A site that mixes positive charge with exposed hydrocarbon asks two things of a binder: it must compensate the charges it strips of water, and it must cover the nonpolar surface between them. The case here is a largely helical site on the CRISPR-associated endonuclease Cas2 from a Candidatus Aenigmatarchaeota archaeon, where lysines and arginines lie near a phenylalanine. Every structure and effect described is computed, and none rests on a binding measurement.

The target sequence is: MYLIIFQLGSDSSAMKLKINRKLNKIGARMIQKSVWTHESAQKLIEIASFIRARGGKAMVLEANVVYE

The starting binder, a 119-residue nanobody, is: QVQLVESGGGLVQPGGSLRLSCAASGFTLNNYDLYWVRQAPGKGPEWLSHMAPKTDETKYTDSVKGRFTISRDNAKNTLYLQMNSLKPDDTAVYYCVAESPDDWDEEYWGQGTQVTVSS

Backbone model:
Amino acid sequence: MYLIIFQLGSDSSAMKLKINRKLNKIGARMIQKSVWTHESAQKLIEIASFIRARGGKAMVLEANVVYE
Amino acid sequence: QVQLVESGGGLVQPGGSLRLSCAASGFTLNNYDLYWVRQAPGKGPEWLSHMAPKTDETKYTDSVKGRFTISRDNAKNTLYLQMNSLKPDDTAVYYCVAESPDDWDEEYWGQGTQVTVSS
Repeated sequence: MYLIIFQLGSDSSAMKLKINRKLNKIGARMIQKSVWTHESAQKLIEIASFIRARGGKAMVLEANVVYE
Repeated sequence: QVQLVESGGGLVQPGGSLRLSCAASGFTLNNYDLYWVRQAPGKGPEWLSHMAPKTDETKYTDSVKGRFTISRDNAKNTLYLQMNSLKPDDTAVYYCVAESPDDWDEEYWGQGTQVTVSS
């Protein structure tokens, strides 16, 4: 299971909507604001590259739940 | 008919340079968010750079920053990617993408142009 974590710049409200639409389109699930999970690292990495190409910050992590 | 056509790809040695072109017809590039995206064999698409509509404001992902330059010629309705200091890891199919700032479902892709960086 993989996570995407991202941080957008100051002029970011339209960008937030675009990213949410892209994440929903691939079937990612929101864990909390700016943190989403998906089974495919490649699909999350594509979205991370889009965020970075627009001047944002993003990382993709491999994650296992240890405590809920 | 809306169309984006990339050209300028090819085989180049490491450290070399290429300039990609993306000619648009049927719409005005200056009114769109513009991007270059690449896809290496067996990998997902990587979005590299953005140019904002109507301005010269540009952004780049870290992997290409300082080496690649996105530019637009409004008179020719053409987007460019100047690629310098090319590395084998830059080998991919490169696409130009135009996205409407007002209608996010309006997104156009070219057919792609192959860039191969090899000794």

Numbering runs sequentially along each chain and follows no antibody scheme. In the starting model, binder residues D33 and E99 form salt bridges with target K18, D105 pairs with target R21, and W104 lies along the same helix. Binder Y35, H50 and K59 gather around target R54, while framework W47 meets target E46, S49 and F50. Each mutant is made from, and compared with, the incumbent, meaning the best design so far.

## Mutant 1: positions 35 and 50

Predicted engagement of the target by the Y35->V + H50->N mutant wanes sharply. In the incumbent, Y35 of CDR1 rests against target F50 and R54 and hydrogen-bonds to the arginine, which H50 of CDR2 also touches. The mutant cannot be placed reliably on the target, plausibly because the smaller side chains leave this patch uncovered. The starting design stays.

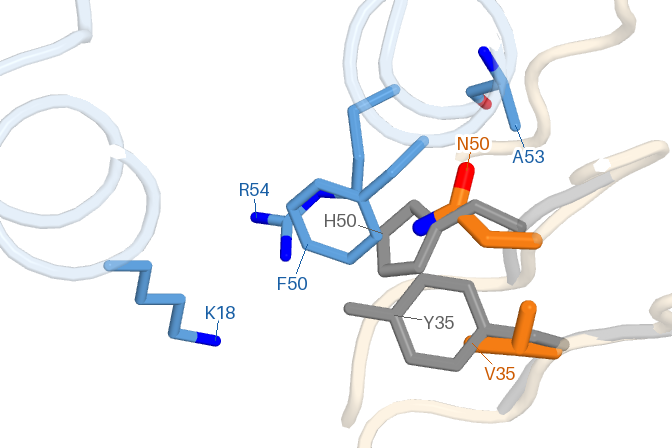
Y35->V + H50->N laid onto the earlier pose, with old side chains gray, new ones orange, and target K18, F50, A53 and R54 blue. Here and below, any dashes link polar atoms that lie close in one sampled model; the description keeps to bonds found in a majority of the models.

## Mutant 2: positions 35, 99 and 105

With the incumbent as the baseline, Y35->I + E99->D + D105->F greatly lowers predicted affinity. Isoleucine lacks the tyrosine's ring and hydroxyl. In CDR3, aspartate shortens the reach toward target K18, and phenylalanine cannot form a salt bridge with target R21. No dependable pose emerges to show which loss matters most, and the set is discarded.

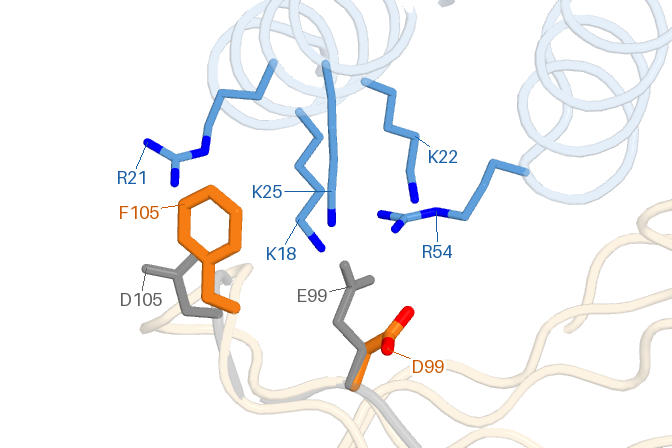
D105->F + E99->D on the earlier pose, near target K18, R21 and K22.

## Mutant 3: positions 33, 35 and 99

As far as modelled binding goes, D33->N + Y35->H + E99->I is highly detrimental. Both binder carboxylates that pair with target K18 disappear, and a smaller, more polar ring replaces the tyrosine beside target F50. An uncompensated lysine is a reasonable suspect, although the mutant's placement is uncertain. Nothing is kept.

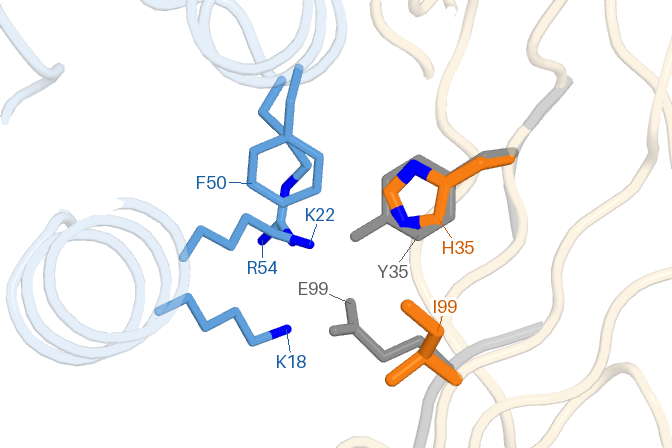
Y35->H + E99->I on the earlier pose, with target K18, K22, F50 and R54.

## Mutant 4: positions 33 and 35

If D33->V + Y35->F were made, binding would be expected to suffer severely. Phenylalanine preserves the ring but lacks the hydroxyl for hydrogen bonding to target R54, and valine offers target K18 no charge. The model finds no convincing binding mode, which suggests that at least one of these CDR1 polar groups matters. The incumbent stands.

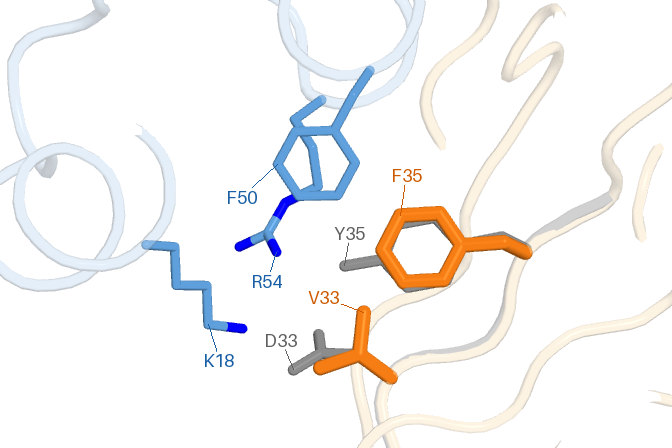
Y35->F + D33->V superimposed on the earlier pose, beside target K18, F50 and R54.

## Mutant 5: positions 50 and 105

With H50->L + D105->I, the modelled complex seems far more loosely bound. Aliphatic groups replace the imidazole against target R54 and the carboxylate paired with target R21. Neither can accept a hydrogen bond from arginine, a possible cause that the ill-defined pose cannot confirm. Both substitutions are dropped.

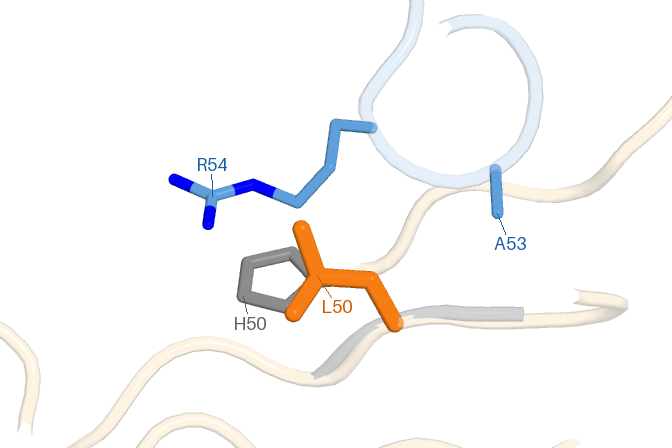
H50->L on the earlier pose, next to target A53 and R54.

## Mutant 6: positions 35 and 59

Computed engagement by the Y35->R + K59->D mutant falls steeply. Arginine at binder position 35 would bring like charge beside target R54, while aspartate lacks the long chain that CDR2 K59 lays against target R54 and G55. Repulsion and lost packing are both plausible, but no trustworthy structure separates them. The starting design remains.

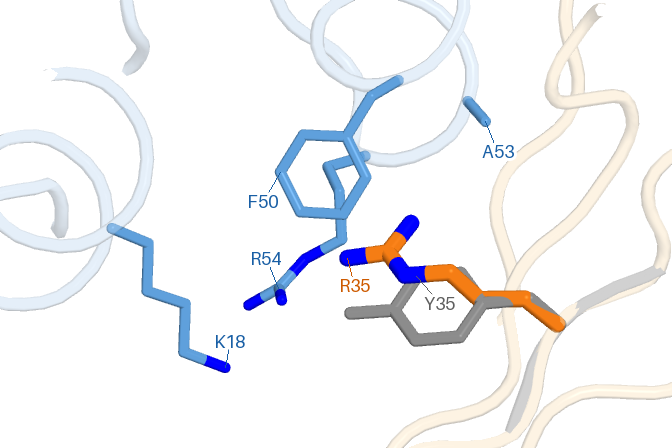
Y35->R on the earlier pose, among target K18, F50, A53 and R54.

## Mutant 7: positions 31 and 104

Relative to the incumbent, N31->S + W104->F raises predicted affinity. Position 31 in CDR1 makes no lasting contact before or after. In CDR3, the smaller ring gives up target A14 but still covers L17, K18 and R21. Binder W47 gains packing against target E46, as does binder E99 against target K18, so phenylalanine may let the interface settle more closely, though the serine could also contribute.

This mutant becomes the incumbent. In its model, binder D33 also pairs with target R54, and binder E99 and E107 with target K22.

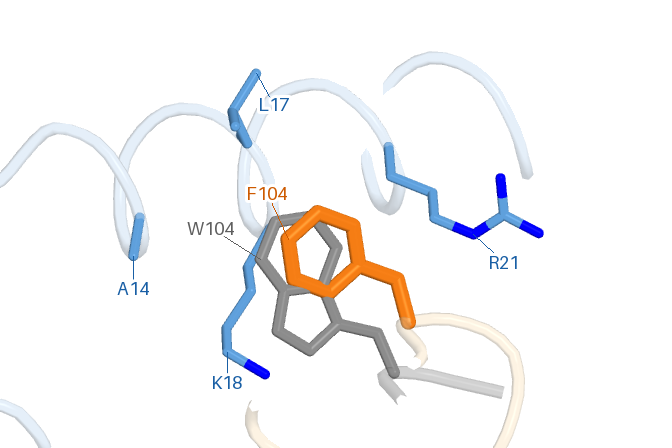
W104->F beside target A14, L17, K18 and R21.

## Mutant 8: positions 35, 99 and 100

For target binding, Y35->F + E99->P + S100->P is predicted to be very harmful. It removes the hydroxyl directed at target R54 and the carboxylate bridging target K18 and K22. Binder S100 only grazes K18, but consecutive prolines could distort CDR3. The mutant has no well-defined position on the target and is set aside.

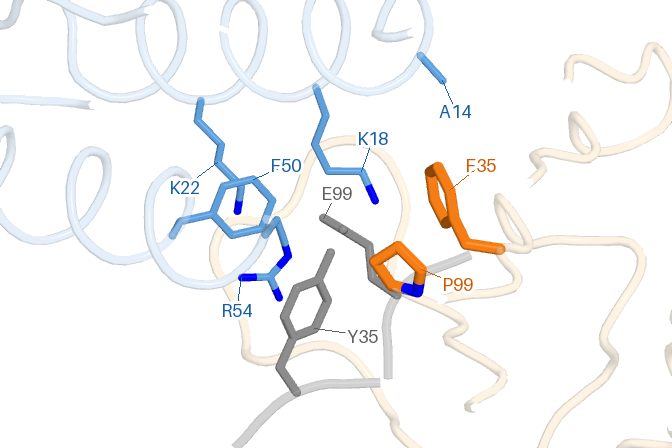
E99->P + Y35->F with target K18, K22, F50 and R54.

## Mutant 9: positions 54 and 99

Were K54->G + E99->M made in this incumbent, binding is predicted to be badly compromised. Binder K54, in CDR2, has no stable target contact, whereas E99 lies against target K18 and pairs with both K18 and K22. Losing those salt bridges is the likeliest cost in this setting, although the new geometry is unresolved. The incumbent is unchanged.

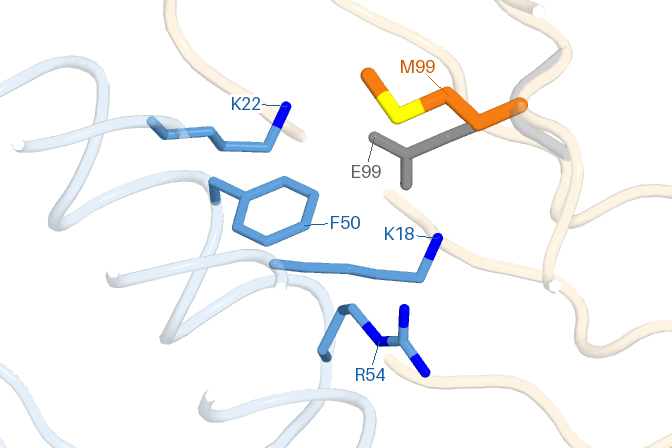
E99->M on the earlier pose, facing target K18, K22, F50 and R54.

## Mutant 10: positions 35 and 105

With Y35->W + D105->Y, the computed complex appears much less tightly bound. Tryptophan may be too bulky for the space by target F50 and R54, and tyrosine cannot replace the charge that binder D105 offers target R21. No credible pose results, and neither substitution survives.

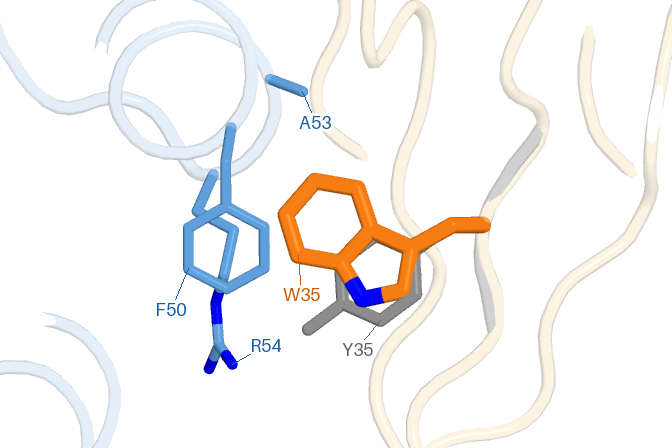
Y35->W overlaid on the earlier pose, with target F50, A53 and R54.

## Mutant 11: positions 33, 35 and 104

Engagement by the D33->T + Y35->R + F104->L mutant is predicted to weaken drastically. CDR1 loses the acid paired with target K18 and R54 and acquires a positive charge next to them, presumably an unfavorable exchange. Leucine also offers less surface to target L17, K18 and R21. With the pose in doubt, the effects cannot be apportioned, and the incumbent holds.

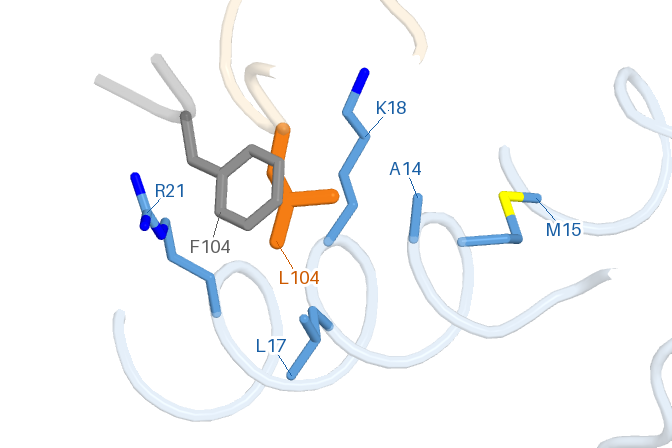
F104->L near target A14, M15, L17, K18 and R21.

## Mutant 12: positions 33, 59 and 104

Against the incumbent baseline, D33->F + K59->L + F104->Y lowers computed affinity by a wide margin. Binder F33 touches target R54 but forfeits the salt bridges to it and to K18. L59 keeps target R54 and loses G55. Y104 merely brushes target R21, where phenylalanine covers L17, K18 and R21, perhaps because the added hydroxyl fits poorly.

Elsewhere, binder W47 loses its packing on target E46. A new hydrogen bond from binder H50 to target R54 apparently cannot offset all this, and the mutant is rejected.

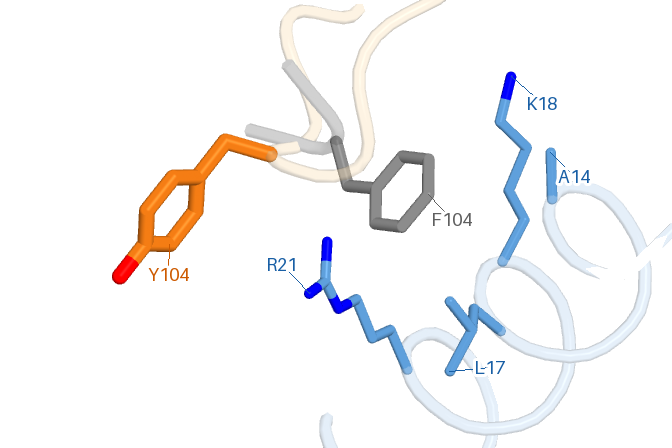
F104->Y alongside target A14, L17, K18 and R21.

## Mutant 13: positions 33, 35 and 99

Where predicted binding is concerned, D33->S + Y35->F + E99->V is strongly detrimental. Target K18, K22 and R54 all lose acidic partners, and R54 also loses the tyrosine hydroxyl. The model yields no secure placement, suggesting that the ring at binder position 35 cannot make up for so much lost polar bonding. The set is not retained.

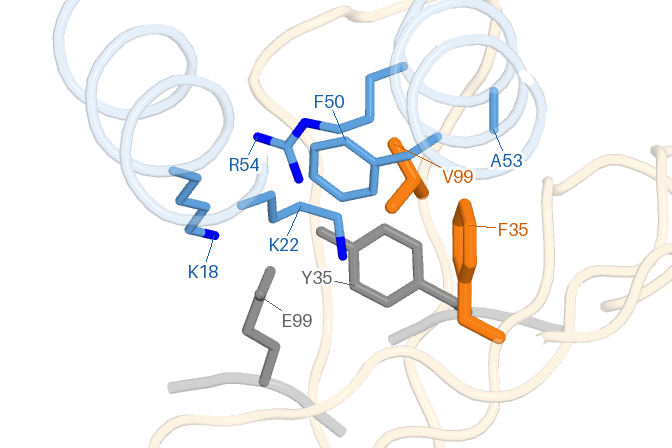
Y35->F + E99->V with target K18, K22, F50 and R54.

## Mutant 14: positions 99 and 107

If E99->Q + E107->D were introduced, modelled binding would be greatly impaired. Both CDR3 changes look conservative, yet glutamine removes the charge facing target K18 and K22, and aspartate shortens the other side chain reaching K22. Charge, reach or both may be responsible, since the pose is indeterminate. The incumbent stays.

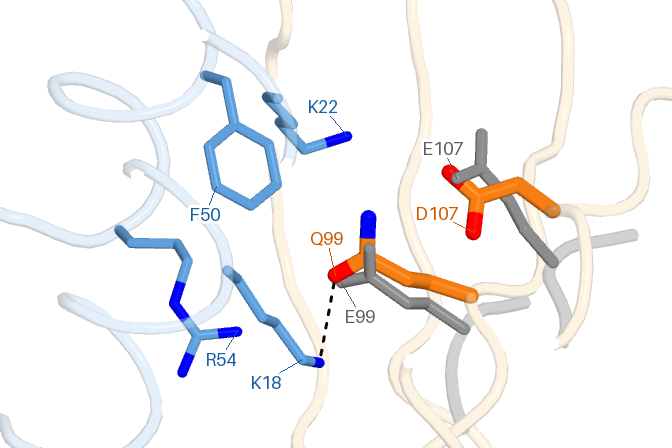
E99->Q + E107->D near target K18, K22, F50 and R54.

## Mutant 15: positions 33 and 104

With D33->R + F104->Y, the predicted complex seems far looser. Charge reversal places a cation where binder D33 pairs with target K18 and R54, and tyrosine adds a hydroxyl to the ring lying by target L17. Repulsion is a natural inference, though no firm pose supports it. Both changes are discarded.

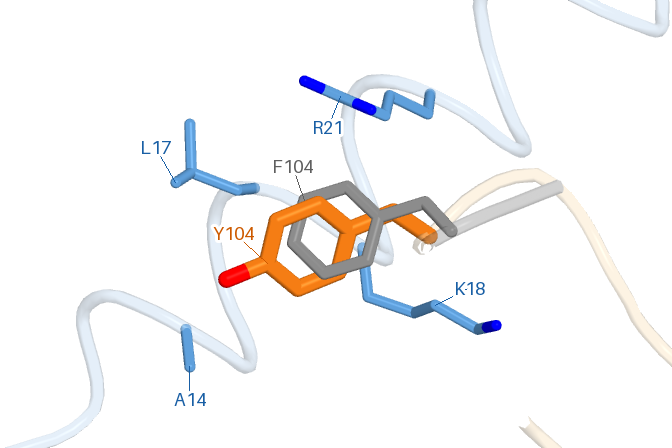
F104->Y with target A14, L17, K18 and R21.

## Mutant 16: positions 55 and 104

Modelled engagement by the T55->G + F104->W mutant wanes. Position 55 in CDR2 has no persistent contact in either form, and the restored tryptophan covers target L17, K18 and R21 as phenylalanine does. Binder D33, however, loses its salt bridge to target R54. Together with mutant 7, this hints that tryptophan is larger than suits position 104, although neither comparison isolates it. F104 and T55 stay.

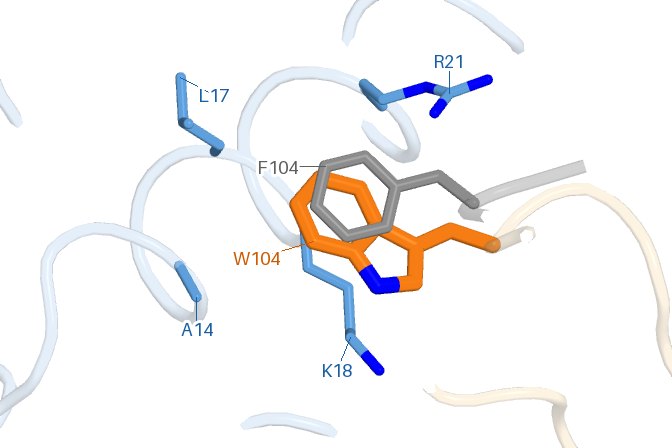
F104->W against target A14, L17, K18 and R21.

## Mutant 17: positions 100, 103 and 104

Taking the incumbent as the baseline, S100->K + D103->P + F104->L raises predicted affinity. The contacts do not explain this. None of the new CDR3 residues touches the target steadily, so the serine's light contact with target K18 and the ring's packing on L17, K18 and R21 are gone. Binder D33 also loses its salt bridges. Proline, replacing an aspartate that likewise makes no lasting contact, might stiffen the loop in a useful shape, but that is conjecture. All three substitutions pass into the new incumbent.

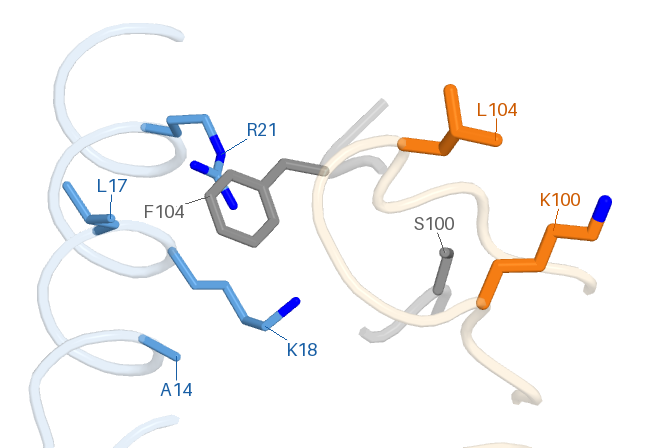
F104->L + S100->K with target A14, L17, K18 and R21.

## Mutant 18: positions 54 and 99

As far as computed binding goes, K54->G + E99->M is beneficial in this incumbent. Binder position 54 still makes no steady contact. M99 surrenders the salt bridge with target K18 but keeps lying against it and reaches target M15 and F50, a nonpolar surface suited to a flexible thioether. Binder D33 regains its salt bridge to target R54, H50 hydrogen-bonds to that arginine, and P101 meets target A14, while E107 releases target K22.

The identical pair fares very badly in mutant 9, so the intervening changes at positions 100, 103 and 104 alter its effect, perhaps by repositioning CDR3. Both substitutions are carried forward.

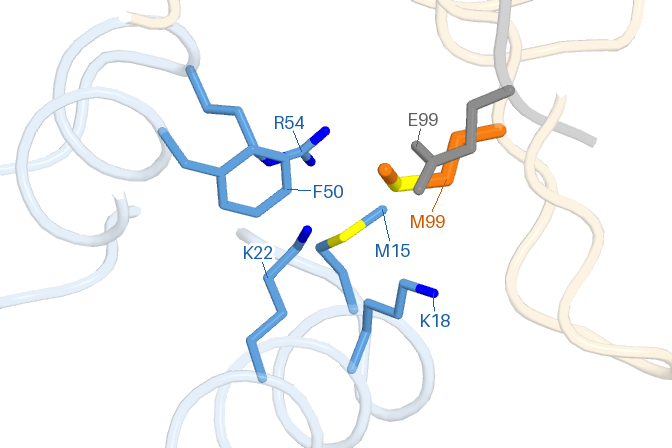
E99->M among target M15, K18, K22, F50 and R54.

## Mutant 19: positions 35 and 105

If Y35->S + D105->E were made, predicted binding would be severely compromised. Serine loses target F50 and the hydrogen bond to R54, which it scarcely reaches. Glutamate keeps the charge but not the salt bridges to target K18 and R21, and only skims K18, suggesting that the carboxylate's placement matters. Binder M99 and P101 both lose target M15, and P101 loses A14 too, although E107 recovers target K22. The incumbent is retained.

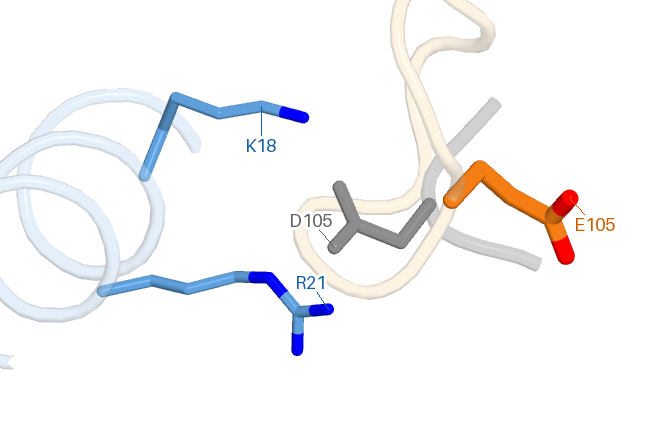
D105->E beside target K18 and R21.

## What the site asks for

The best design is mutant 18, predicted to bind far better than the start. It carries N31->S + K54->G + E99->M + S100->K + D103->P + W104->L.

Its sequence is: QVQLVESGGGLVQPGGSLRLSCAASGFTLNSYDLYWVRQAPGKGPEWLSHMAPGTDETKYTDSVKGRFTISRDNAKNTLYLQMNSLKPDDTAVYYCVAMKPDPLDEEYWGQGTQVTVSS

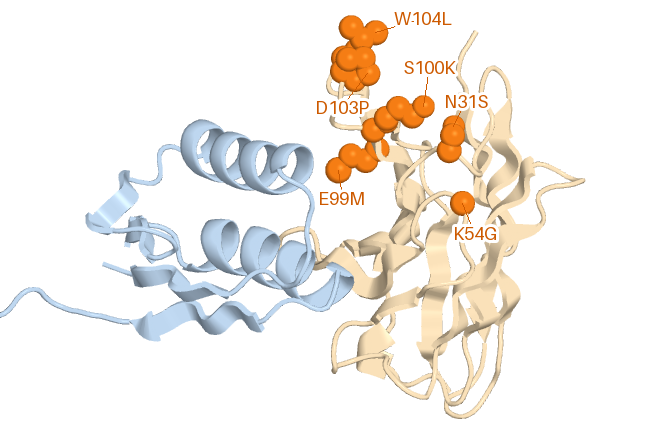
The whole final complex, with the target pale blue, the binder pale orange, and side chains that differ from the start as orange spheres.

In this confidently modelled interface, the predictions favor surrounding target R54 with an acid at binder position 33, hydrogen-bonding rings at 35 and 50, and the long chain of K59. Binder Y35 and W47 cover target F50, with W47 also hydrogen-bonding to target E46 and S49 and binder P45 resting on E46.

On the basic helix, they favor binder D105 paired with target K18 and R21, and binder E107 with K18. Binder M99, P101 and D102 between them cover target A14, M15, K18 and F50. Methionine at 99, tested together with G54, is favored only once the loop carries K100, P103 and L104; before that, every mutant lacking E99 fares far worse. Position 104 needs no large aromatic group in the final loop.

The predictions disfavor replacing binder Y35, even with another aromatic residue, removing the acid at 33, altering H50, K59 or D105, and adding positive charge at 33 or 35. Each of these warnings comes from combined substitutions, so the pattern is firmer than the case against any single change.